Researcher: How does an antibody grip a surface where acidic and basic side chains crowd around a few hydrophobic ones? That is the problem posed by this target, an addiction module antitoxin from Bacillota.

The target sequence is: MKMKYRIEYEKSCVKYLKKLDKNTQIRIINAINQLPFGDIKRLQGSTEDYRLRVGQYRVIFSRYEEELLVKIIQISPRGQIYK

The starting Fv is: VH: EVQLVESGGGLVQPGGSLRLSCAASGFTFSIYKMNWVRQAPGKGLEWVGEIETKKKKFTTHYAESVKGRFTISRDDSKNSLYLQMNSLKTEDTAVYYCARLGKFYTVPDFPEYGNVPWGQGTTVTVSS VL: DIVMTQTPLSLSVTPGQPASISCKSSQSIEVLLLFLDLNWVLQKPGQSPQRLIYEVSNRASGVPDRFSGSGSGTDFTLKISRVEAEDVGVYYCMQNEDPYTFGQGTKLEIK

The two are predicted to dock like this:
């Protein structure tokens, strides 16, 4: 049985997704809806932050186990790390 | 149960200051952006401003009508949200609500996210 | 800012009859798959606001099924299939794009 997590998006992530073509939007959103499964890795130096790879994109998310909550905080092309 | 309780309202003269508080319970306050909304007597709802989480460095945004006069802050250790109001005007007379207004996009069967309550409000009256 | 315009601003309805409230936005509130960022809020007399409908058409917990929401783009509608006395109050549409904005409100009264 799949663990159910509530998924919330930062407003900046929604704005970014709106700029992408619809097929890319669908692919990224479907991968996010499968969290915590997928190509994920915990970010170095963090206890709650992870990245999910979806094709040429990476998704940074925070996972809050006690709240059963995933917050999507950044979506960007792979290989781009700013701040 | 999720609760938001506002306090600190009262009567103040134009040019005065007042500090409102909002006590949160029943949810993990520190991971949510929080908002102030007001309602002038006989009028509709007006968004006042917001404050982000610690992860977003407590960044604030304000409606133009209050920018420069109002300051939103929070204390996550006390599950509390604050509104410092300076240089008050008669048009600031309103009931002030704290609220969690964030978006909720979820994978199926979590409809309870749509039910985050508003507080009961606290009344601010600015008159000479 | 996205301006939300409600019509009518006041509505008087015989109990048991339907009611319909329109909300029109100044810019398209674009539907991004699951990101329908339009909500309806009800403020009953003497009470704080409460969320009625979220993401255009989803009823909040405890909201009767006689309430329904619909719409896309710039045009959104709240319908009450059979108005009851407890439905009196002021109904607001609200959008979350940037910044949060509310419609002017629609006051529902019983005839």
């Amino acid at each position: 049985m799949k663990m159910k997590y509530r998924i919330e998006y930062e407003k900046s992530c929604v704005k970014y997704l709106k700029k992408l073509d619809k097929n890319t939007q669908i692919r990224i959103i479907n991968a996010i809806n499968q969290l915590p499964f997928g190509d994920i890795k915990r970010l170095q130096g963090s206890t709650e932050d992870y990245r999910l790879r979806v094709g040429q994109y990476r998704v940074i998310f925070s996972r809050y186990e006690e709240e059963l909550l995933v917050k999507i905080i950044q979506i960007s092309p792979r290989g781009q790390i700013y701040k | 149960e999720v609760q938001l309780v506002e306090s600190g309202g009262g009567l103040v003269q134009p040019g005065g200051s007042l500090r409102l508080s909002c006590a949160a319970s029943g949810f993990t306050f520190s991971i949510y952006k929080m908002n102030w909304v007001r309602q002038a007597p006989g009028k509709g709802l007006e968004w006042v401003g917001e404050i982000e989480t610690k992860k977003k460095k407590f960044t604030t945004h304000y409606a133009e009508s209050v920018k420069g006069r109002f300051t939103i802050s929070r204390d996550d250790s006390k599950n509390s949200l604050y509104l410092q109001m300076n240089s008050l005007k008669t048009e600031d007379t309103a009931v002030y609500y704290c609220a969690r207004l964030g978006k909720f996009y979820t994978v199926p069967d979590f409809p309870e996210y749509g039910n985050v309550p508003w507080g009961q409000g606290t009344t601010v009256t600015v008159s000479s | 800012d996205i301006v939300m315009t409600q019509t009518p601003l006041s509505l008087s309805v015989t109990p048991g009859q339907p009611a319909s409230i329109s909300c029109k936005s100044s810019q398209s509130i674009e539907v991004l798959l699951l990101f329908l960022d339009l909500n309806w809020v009800l403020q009953k007399p003497g009470q704080s606001p409460q969320r009625l409908i979220y993401e255009v058409s989803n009823r909040a917990s405890g909201v009767p099924d006689r309430f329904s929401g619909s719409g896309s783009g710039t045009d959104f509608t709240l319908k009450i299939s059979r108005v009851e006395a407890e439905d009196v109050g002021v109904y607001y549409c609200m959008q979350n794009e940037d910044p949060y904005t509310f419609g002017q409100g629609t006051k529902l009264e019983i005839k």

Modeller: It has to match charges locally while covering the nonpolar patches. Every structure and binding outcome here comes from computation, not measurement. H: and L: mark the binder's heavy and light chains, target residues have no prefix, and numbering is sequential along each chain. Each variant is compared with the parent, the best design so far.

Researcher: With H:K103E/H:F104Y/L:L32V, would the binder hold the target more firmly?

Modeller: Yes, it is predicted to, and this becomes the parent. H:F104 lies against E8, whereas H:Y104 makes a backbone hydrogen bond with Y9 and contacts Y9, K11 and V14. That may outweigh placing H:E103 near the like-charged E8, trimming L:32's contacts to K18 alone, and losing H:Y105's backbone bond to I7. No substitution can be credited separately.

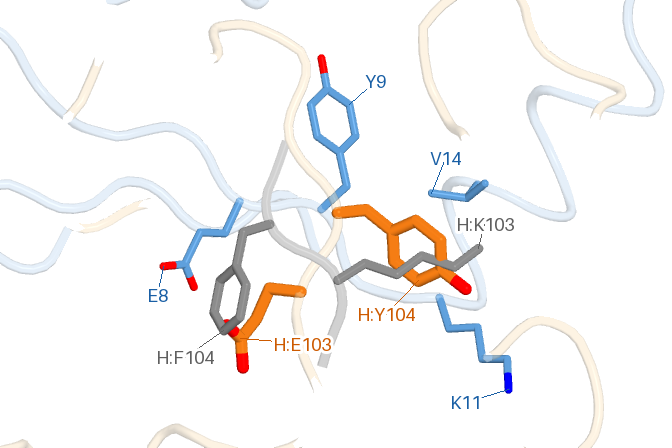
H:F104Y and H:K103E near E8, Y9, K11 and V14, with old side chains in gray overlaid on the new pose, new ones in orange and target residues in blue. Dashes in these pictures mark polar contacts in a single prediction; a bond that most other predictions lack is treated as absent in the text.

Researcher: Does H:S30R weaken or strengthen binding?

Modeller: It strengthens predicted binding and is kept. Serine makes no lasting contact, while arginine just reaches E48 and Y64. Attraction to the acidic E48 is a plausible reason, though the contact is marginal.

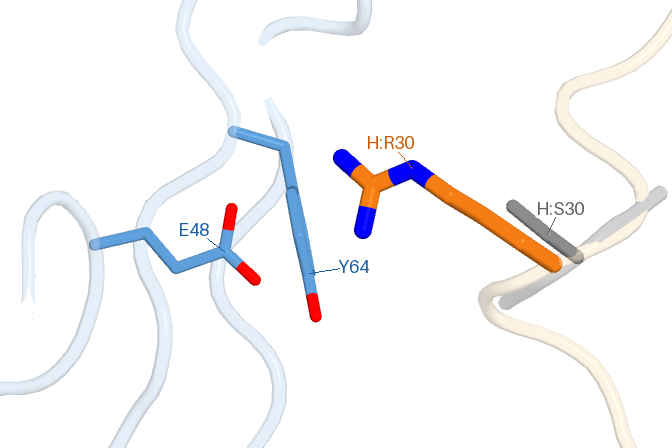
H:S30R with E48 and Y64.

Researcher: Does the binder do better with H:K55P?

Modeller: No, far worse in the model, so the parent stays. Lysine forms salt bridges with E48 and D49, while proline only rests against I73. Leaving that acidic pair without its partner probably costs more than new contacts elsewhere repay.

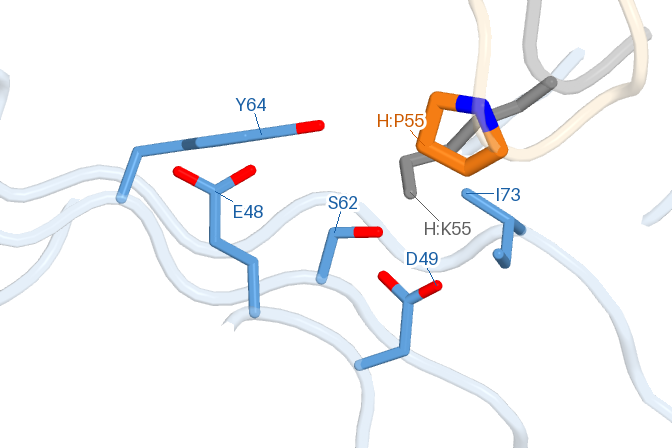
H:K55P with E48, D49 and I73.

Researcher: Would H:T28R give a firmer hold?

Modeller: Yes, the computed hold is firmer, and the substitution carries forward. Threonine hydrogen-bonds to E67. Arginine lies along Y64 and forms salt bridges with both E66 and E67, so its length and charge appear to suit this acidic corner.

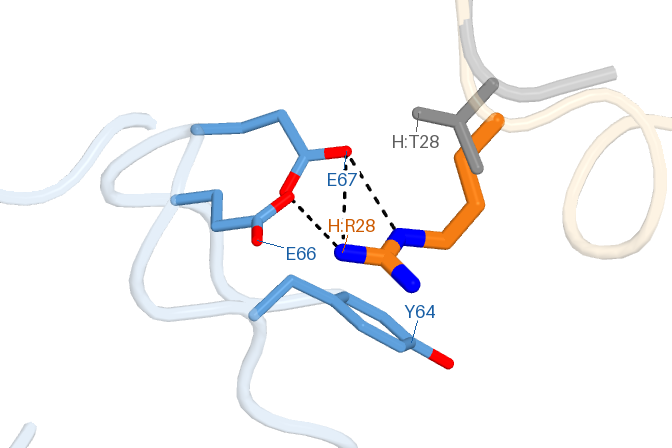
H:T28R with Y64, E66 and E67.

Researcher: Does H:K33F/H:T106L/L:V31M weaken or strengthen binding?

Modeller: It strengthens modelled binding, making this the parent. H:L106 gives up threonine's hydrogen bond to N33 but sits against Y9, I29 and N33, a largely nonpolar patch. H:F33 contacts E10 and removes a positive charge from beside K11. L:31 stays off the target either way, and L:Y100 gains a hydrogen bond to K11. Better packing and less repulsion could both contribute.

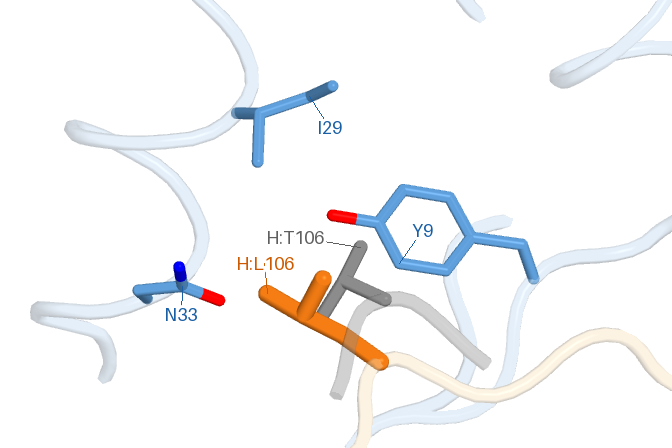
H:T106L with Y9, I29 and N33.

Researcher: Is binding better with H:R28K/H:R100E/L:E30Q?

Modeller: No, it is predicted to be worse, and the variant is dropped. H:K28 keeps Y64 and the E67 salt bridge but loses E66. H:E100 loses a faint contact with E8, while L:Q30 settles against K18. Lysine may span the two glutamates less well than arginine, though H:Y32 also lets go of E8.

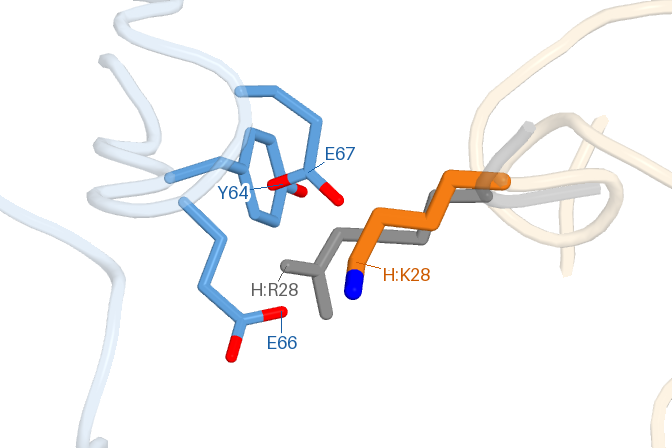
H:R28K with Y64, E66 and E67.

Researcher: Would the binder hold on more firmly with L:L33F/L:E97D/L:P99L?

Modeller: No, about as firmly in the prediction, so the parent stands. L:F33 adds K22 to the existing I26 contact, L:D97 preserves the salt bridge with K18, and L:L99 loses only a glancing contact with K11. The main chemistry seems conserved.

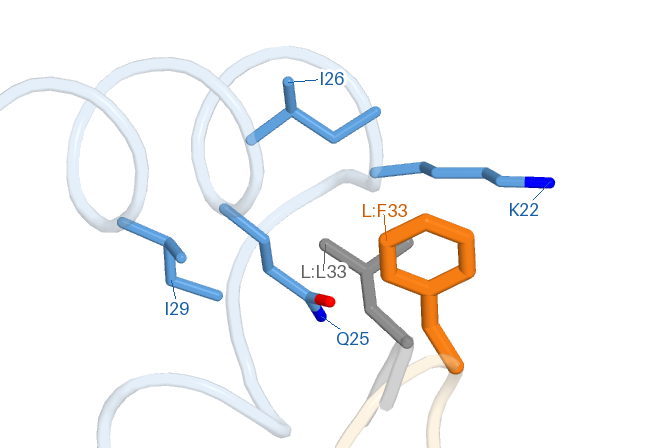
L:L33F with K22, Q25, I26 and I29.

Researcher: Does H:R28H/H:Y32R/H:Y104W weaken or strengthen binding?

Modeller: It greatly weakens predicted binding and is discarded. H:H28 replaces the salt bridges with a hydrogen bond to E67. H:R32 turns a hydrogen bond with E8 into a salt bridge, but sits near the positive R6 and K71. H:W104 loses the backbone bond to Y9 and merely skims the surface. Any of these could hurt.

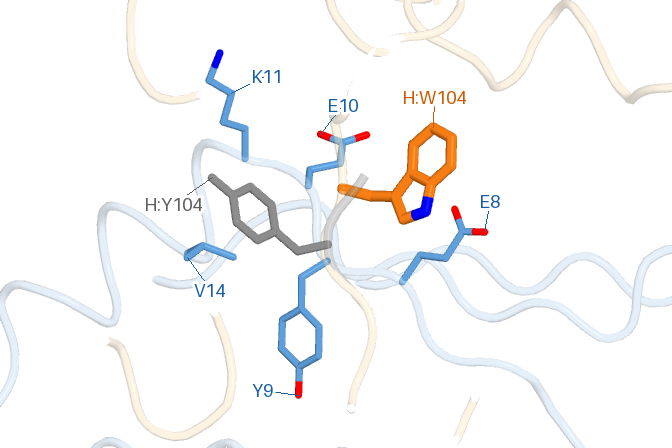
H:Y104W with E8, Y9, E10, K11 and V14.

Researcher: Does H:D109W/L:D37E/L:E97H make a better binder?

Modeller: No, a worse one by computation, so it is not kept. L:E37 retains its pairing with K18, but H:W109 loses the salt bridge to K4, and L:H97 the one to K18. H:E112 also parts from R6. Fewer acidic partners for the target's basic residues is the likely cost.

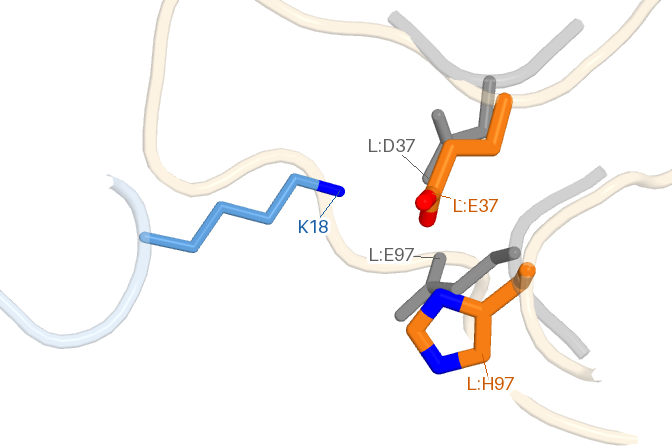
L:E97H and L:D37E with K18.

Researcher: Would H:R28F/H:L106H/L:L33H tighten the hold?

Modeller: No, the modelled hold is far looser, and the parent remains. H:F28 touches Y64 and E67 but cannot form salt bridges. H:H106 trades leucine's packing for a hydrogen bond to N33, and L:H33 leaves I26. Charge pairing and nonpolar contact both suffer, so the cause may be shared.

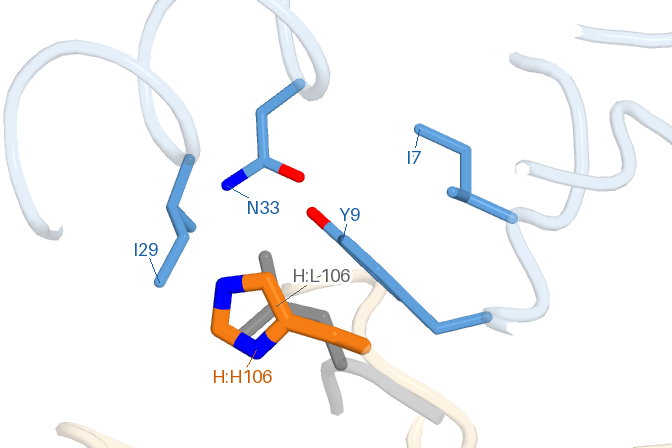
H:L106H with I7, Y9, I29 and N33.

Researcher: Does H:G102I weaken or strengthen binding?

Modeller: Neither; predicted binding is steady, and glycine stays. Glycine grazes Y9 and K11, while isoleucine has no stable contact. Neighbouring residues gain contacts with E8 and Y9 as others with E10, K4 and R6 are lost, perhaps cancelling out.

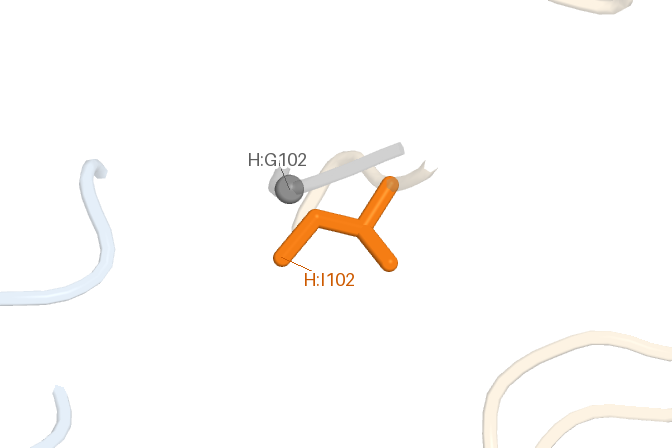
H:G102I, with no target residue close enough to draw.

Researcher: Is the target bound better with H:R28S/L:F35I/L:N96D?

Modeller: No, far worse according to the model, so this is set aside. H:S28 hydrogen-bonds to E67 but gives up both salt bridges. L:I35 loses phenylalanine's contact with Y9 and scarcely reaches V14. A backbone hydrogen bond from L:D96 to K11 apparently cannot compensate.

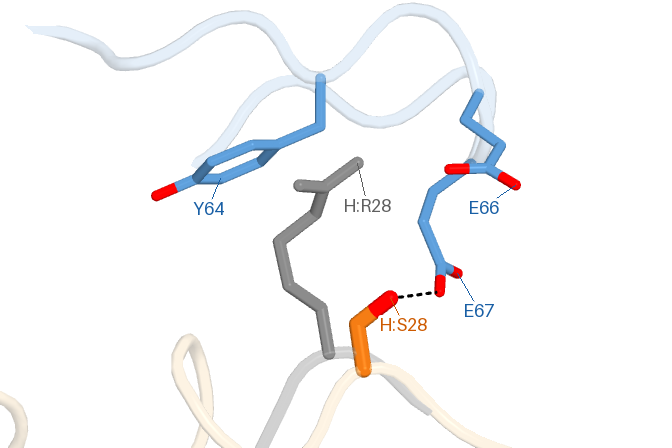
H:R28S with Y64, E66 and E67.

Researcher: Would H:R28S/H:E112K/L:Y100L hold the target more firmly?

Modeller: No, it is expected to hold much less firmly, and the parent is unchanged. H:S28 again lacks the bridges to E66 and E67, H:K112 loses the bridge to R6, and L:L100 loses the hydrogen bond to K11. The repeated decline points toward H:R28, though other substitutions accompany its removal each time.

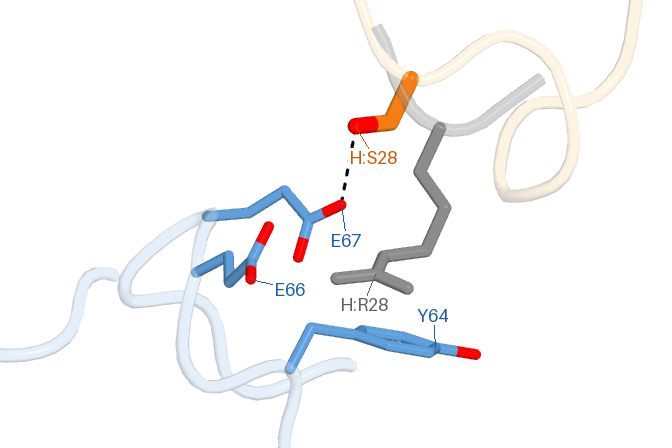
H:R28S in this variant, with Y64, E66 and E67.

Researcher: Does H:Y32R/H:V107G/L:F35L weaken or strengthen binding?

Modeller: It weakens computed binding and is dropped. H:R32 again pairs with E8 close to R6 and K71, where neutral tyrosine can hydrogen-bond without repulsion. L:L35 keeps Y9 but loses V14. H:107 makes no stable contact either way, although glycine might loosen the loop.

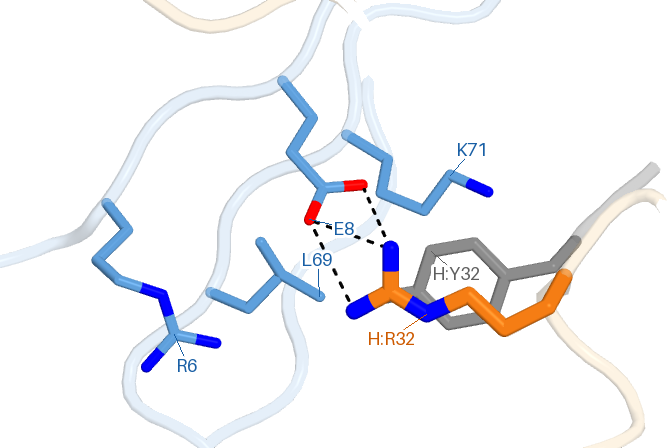
H:Y32R with R6, E8, L69 and K71.

Researcher: Does the binder do better with H:K55I?

Modeller: No, the prediction is far worse, so lysine stays. Isoleucine leans on I73, abandoning the salt bridges to E48 and D49 and a hydrogen bond to S62. Since proline fares similarly, the missing charge is a likelier explanation than anything peculiar to proline's backbone.

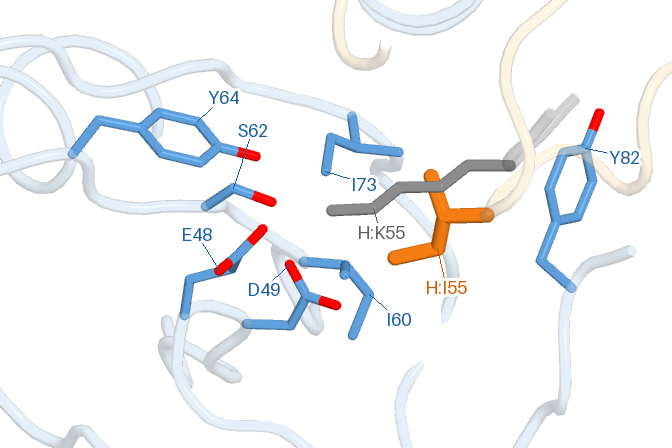
H:K55I with E48, D49, S62 and I73.

Researcher: Would L:Y100W give a firmer grip?

Modeller: No, the modelled grip is about the same, and the parent is retained. Tryptophan loses tyrosine's hydrogen bond to K11 and finds no replacement, which suggests that this bond contributes little.

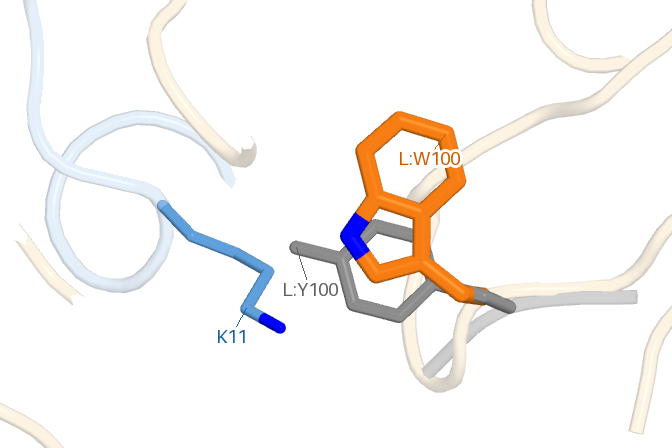
L:Y100W with K11.

Researcher: Does H:R30Y/H:I31E/L:N96A weaken or strengthen binding?

Modeller: It sharply weakens predicted binding and is not kept. In this parent H:R30 forms a salt bridge with E48, which tyrosine cannot. H:E31 keeps isoleucine's contacts with Y64 and K71 and adds a hydrogen bond to Y64, but brings negative charge near E48. L:A96 gains a backbone bond to K11. The poorer charge match around E48 probably dominates.

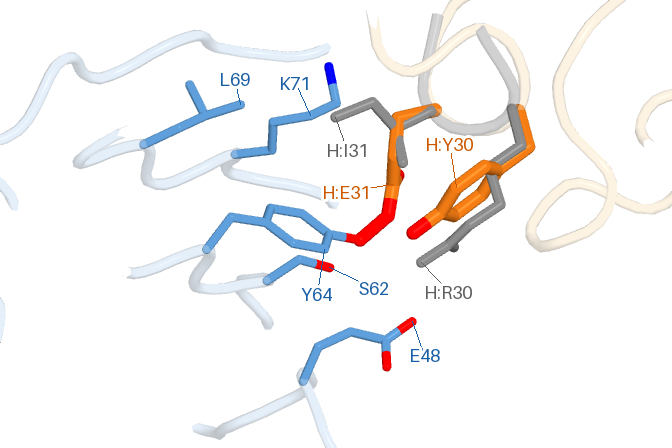
H:I31E and H:R30Y with E48, Y64 and K71.

Researcher: Is binding better with H:R30S/H:K55R/L:V32L?

Modeller: No, it is computed to be worse, so the parent stays. H:S30 loses E48. H:R55 keeps D49 and S62 and touches I73, but also loses E48. L:L32 regains L17 and Q25, which seemingly does not make up for leaving E48 unpaired.

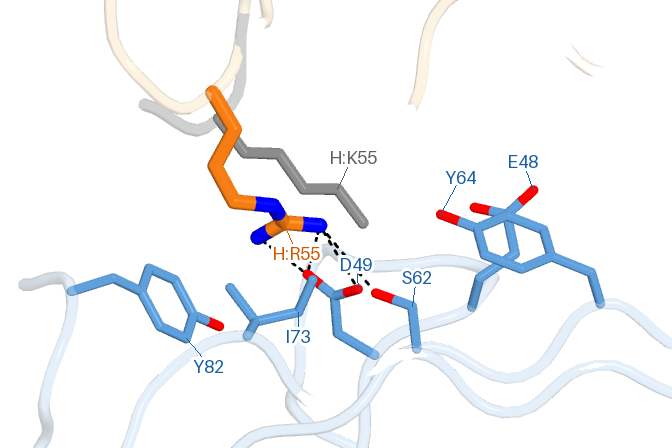
H:K55R with E48, D49, S62 and I73.

Researcher: Which design comes out best overall?

Modeller: The one carrying H:T28R/H:S30R/H:K33F/H:K103E/H:F104Y/H:T106L/L:V31M/L:L32V. It is predicted to bind far better than the start, and its interface is modelled with confidence.

Its sequence is: VH: EVQLVESGGGLVQPGGSLRLSCAASGFRFRIYFMNWVRQAPGKGLEWVGEIETKKKKFTTHYAESVKGRFTISRDDSKNSLYLQMNSLKTEDTAVYYCARLGEYYLVPDFPEYGNVPWGQGTTVTVSS VL: DIVMTQTPLSLSVTPGQPASISCKSSQSIEMVLLFLDLNWVLQKPGQSPQRLIYEVSNRASGVPDRFSGSGSGTDFTLKISRVEAEDVGVYYCMQNEDPYTFGQGTKLEIK

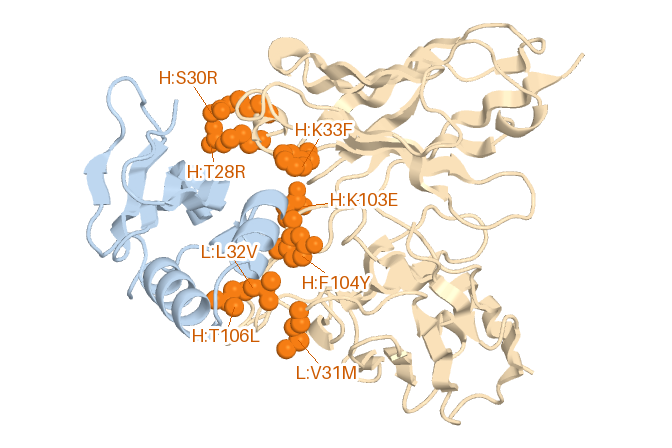
The final complex, with the target in pale blue, the binder in pale orange and side chains that differ from the start as orange spheres.

Researcher: What does this target want from a binder?

Modeller: The predictions most clearly favor long, positive side chains facing its acidic patches: H:R28 at E66 and E67, H:R30 at E48, and H:K55 at E48 and D49. Single substitutions support all three.

The remaining preferences are less certain because they come from combined substitutions. They are tyrosine at H:32 beside E8, tyrosine at H:104 with its backbone bonded to Y9, and hydrophobic H:L106 and L:F35 over Y9, V14 and I29. Acidic H:D109, H:E112, L:D37 and L:E97 supply partners for K4, R6 and K18.

The predictions tolerate isoleucine at H:102 and tryptophan at L:100, without gain. They argue against nonpolar residues at H:55, replacing H:R28, and, more tentatively, tryptophan at H:104, an acid at H:31 near E48, or arginine at H:32 near R6 and K71. Even a swap that keeps the charge can lose a partner, so side-chain shape deserves as much attention as sign.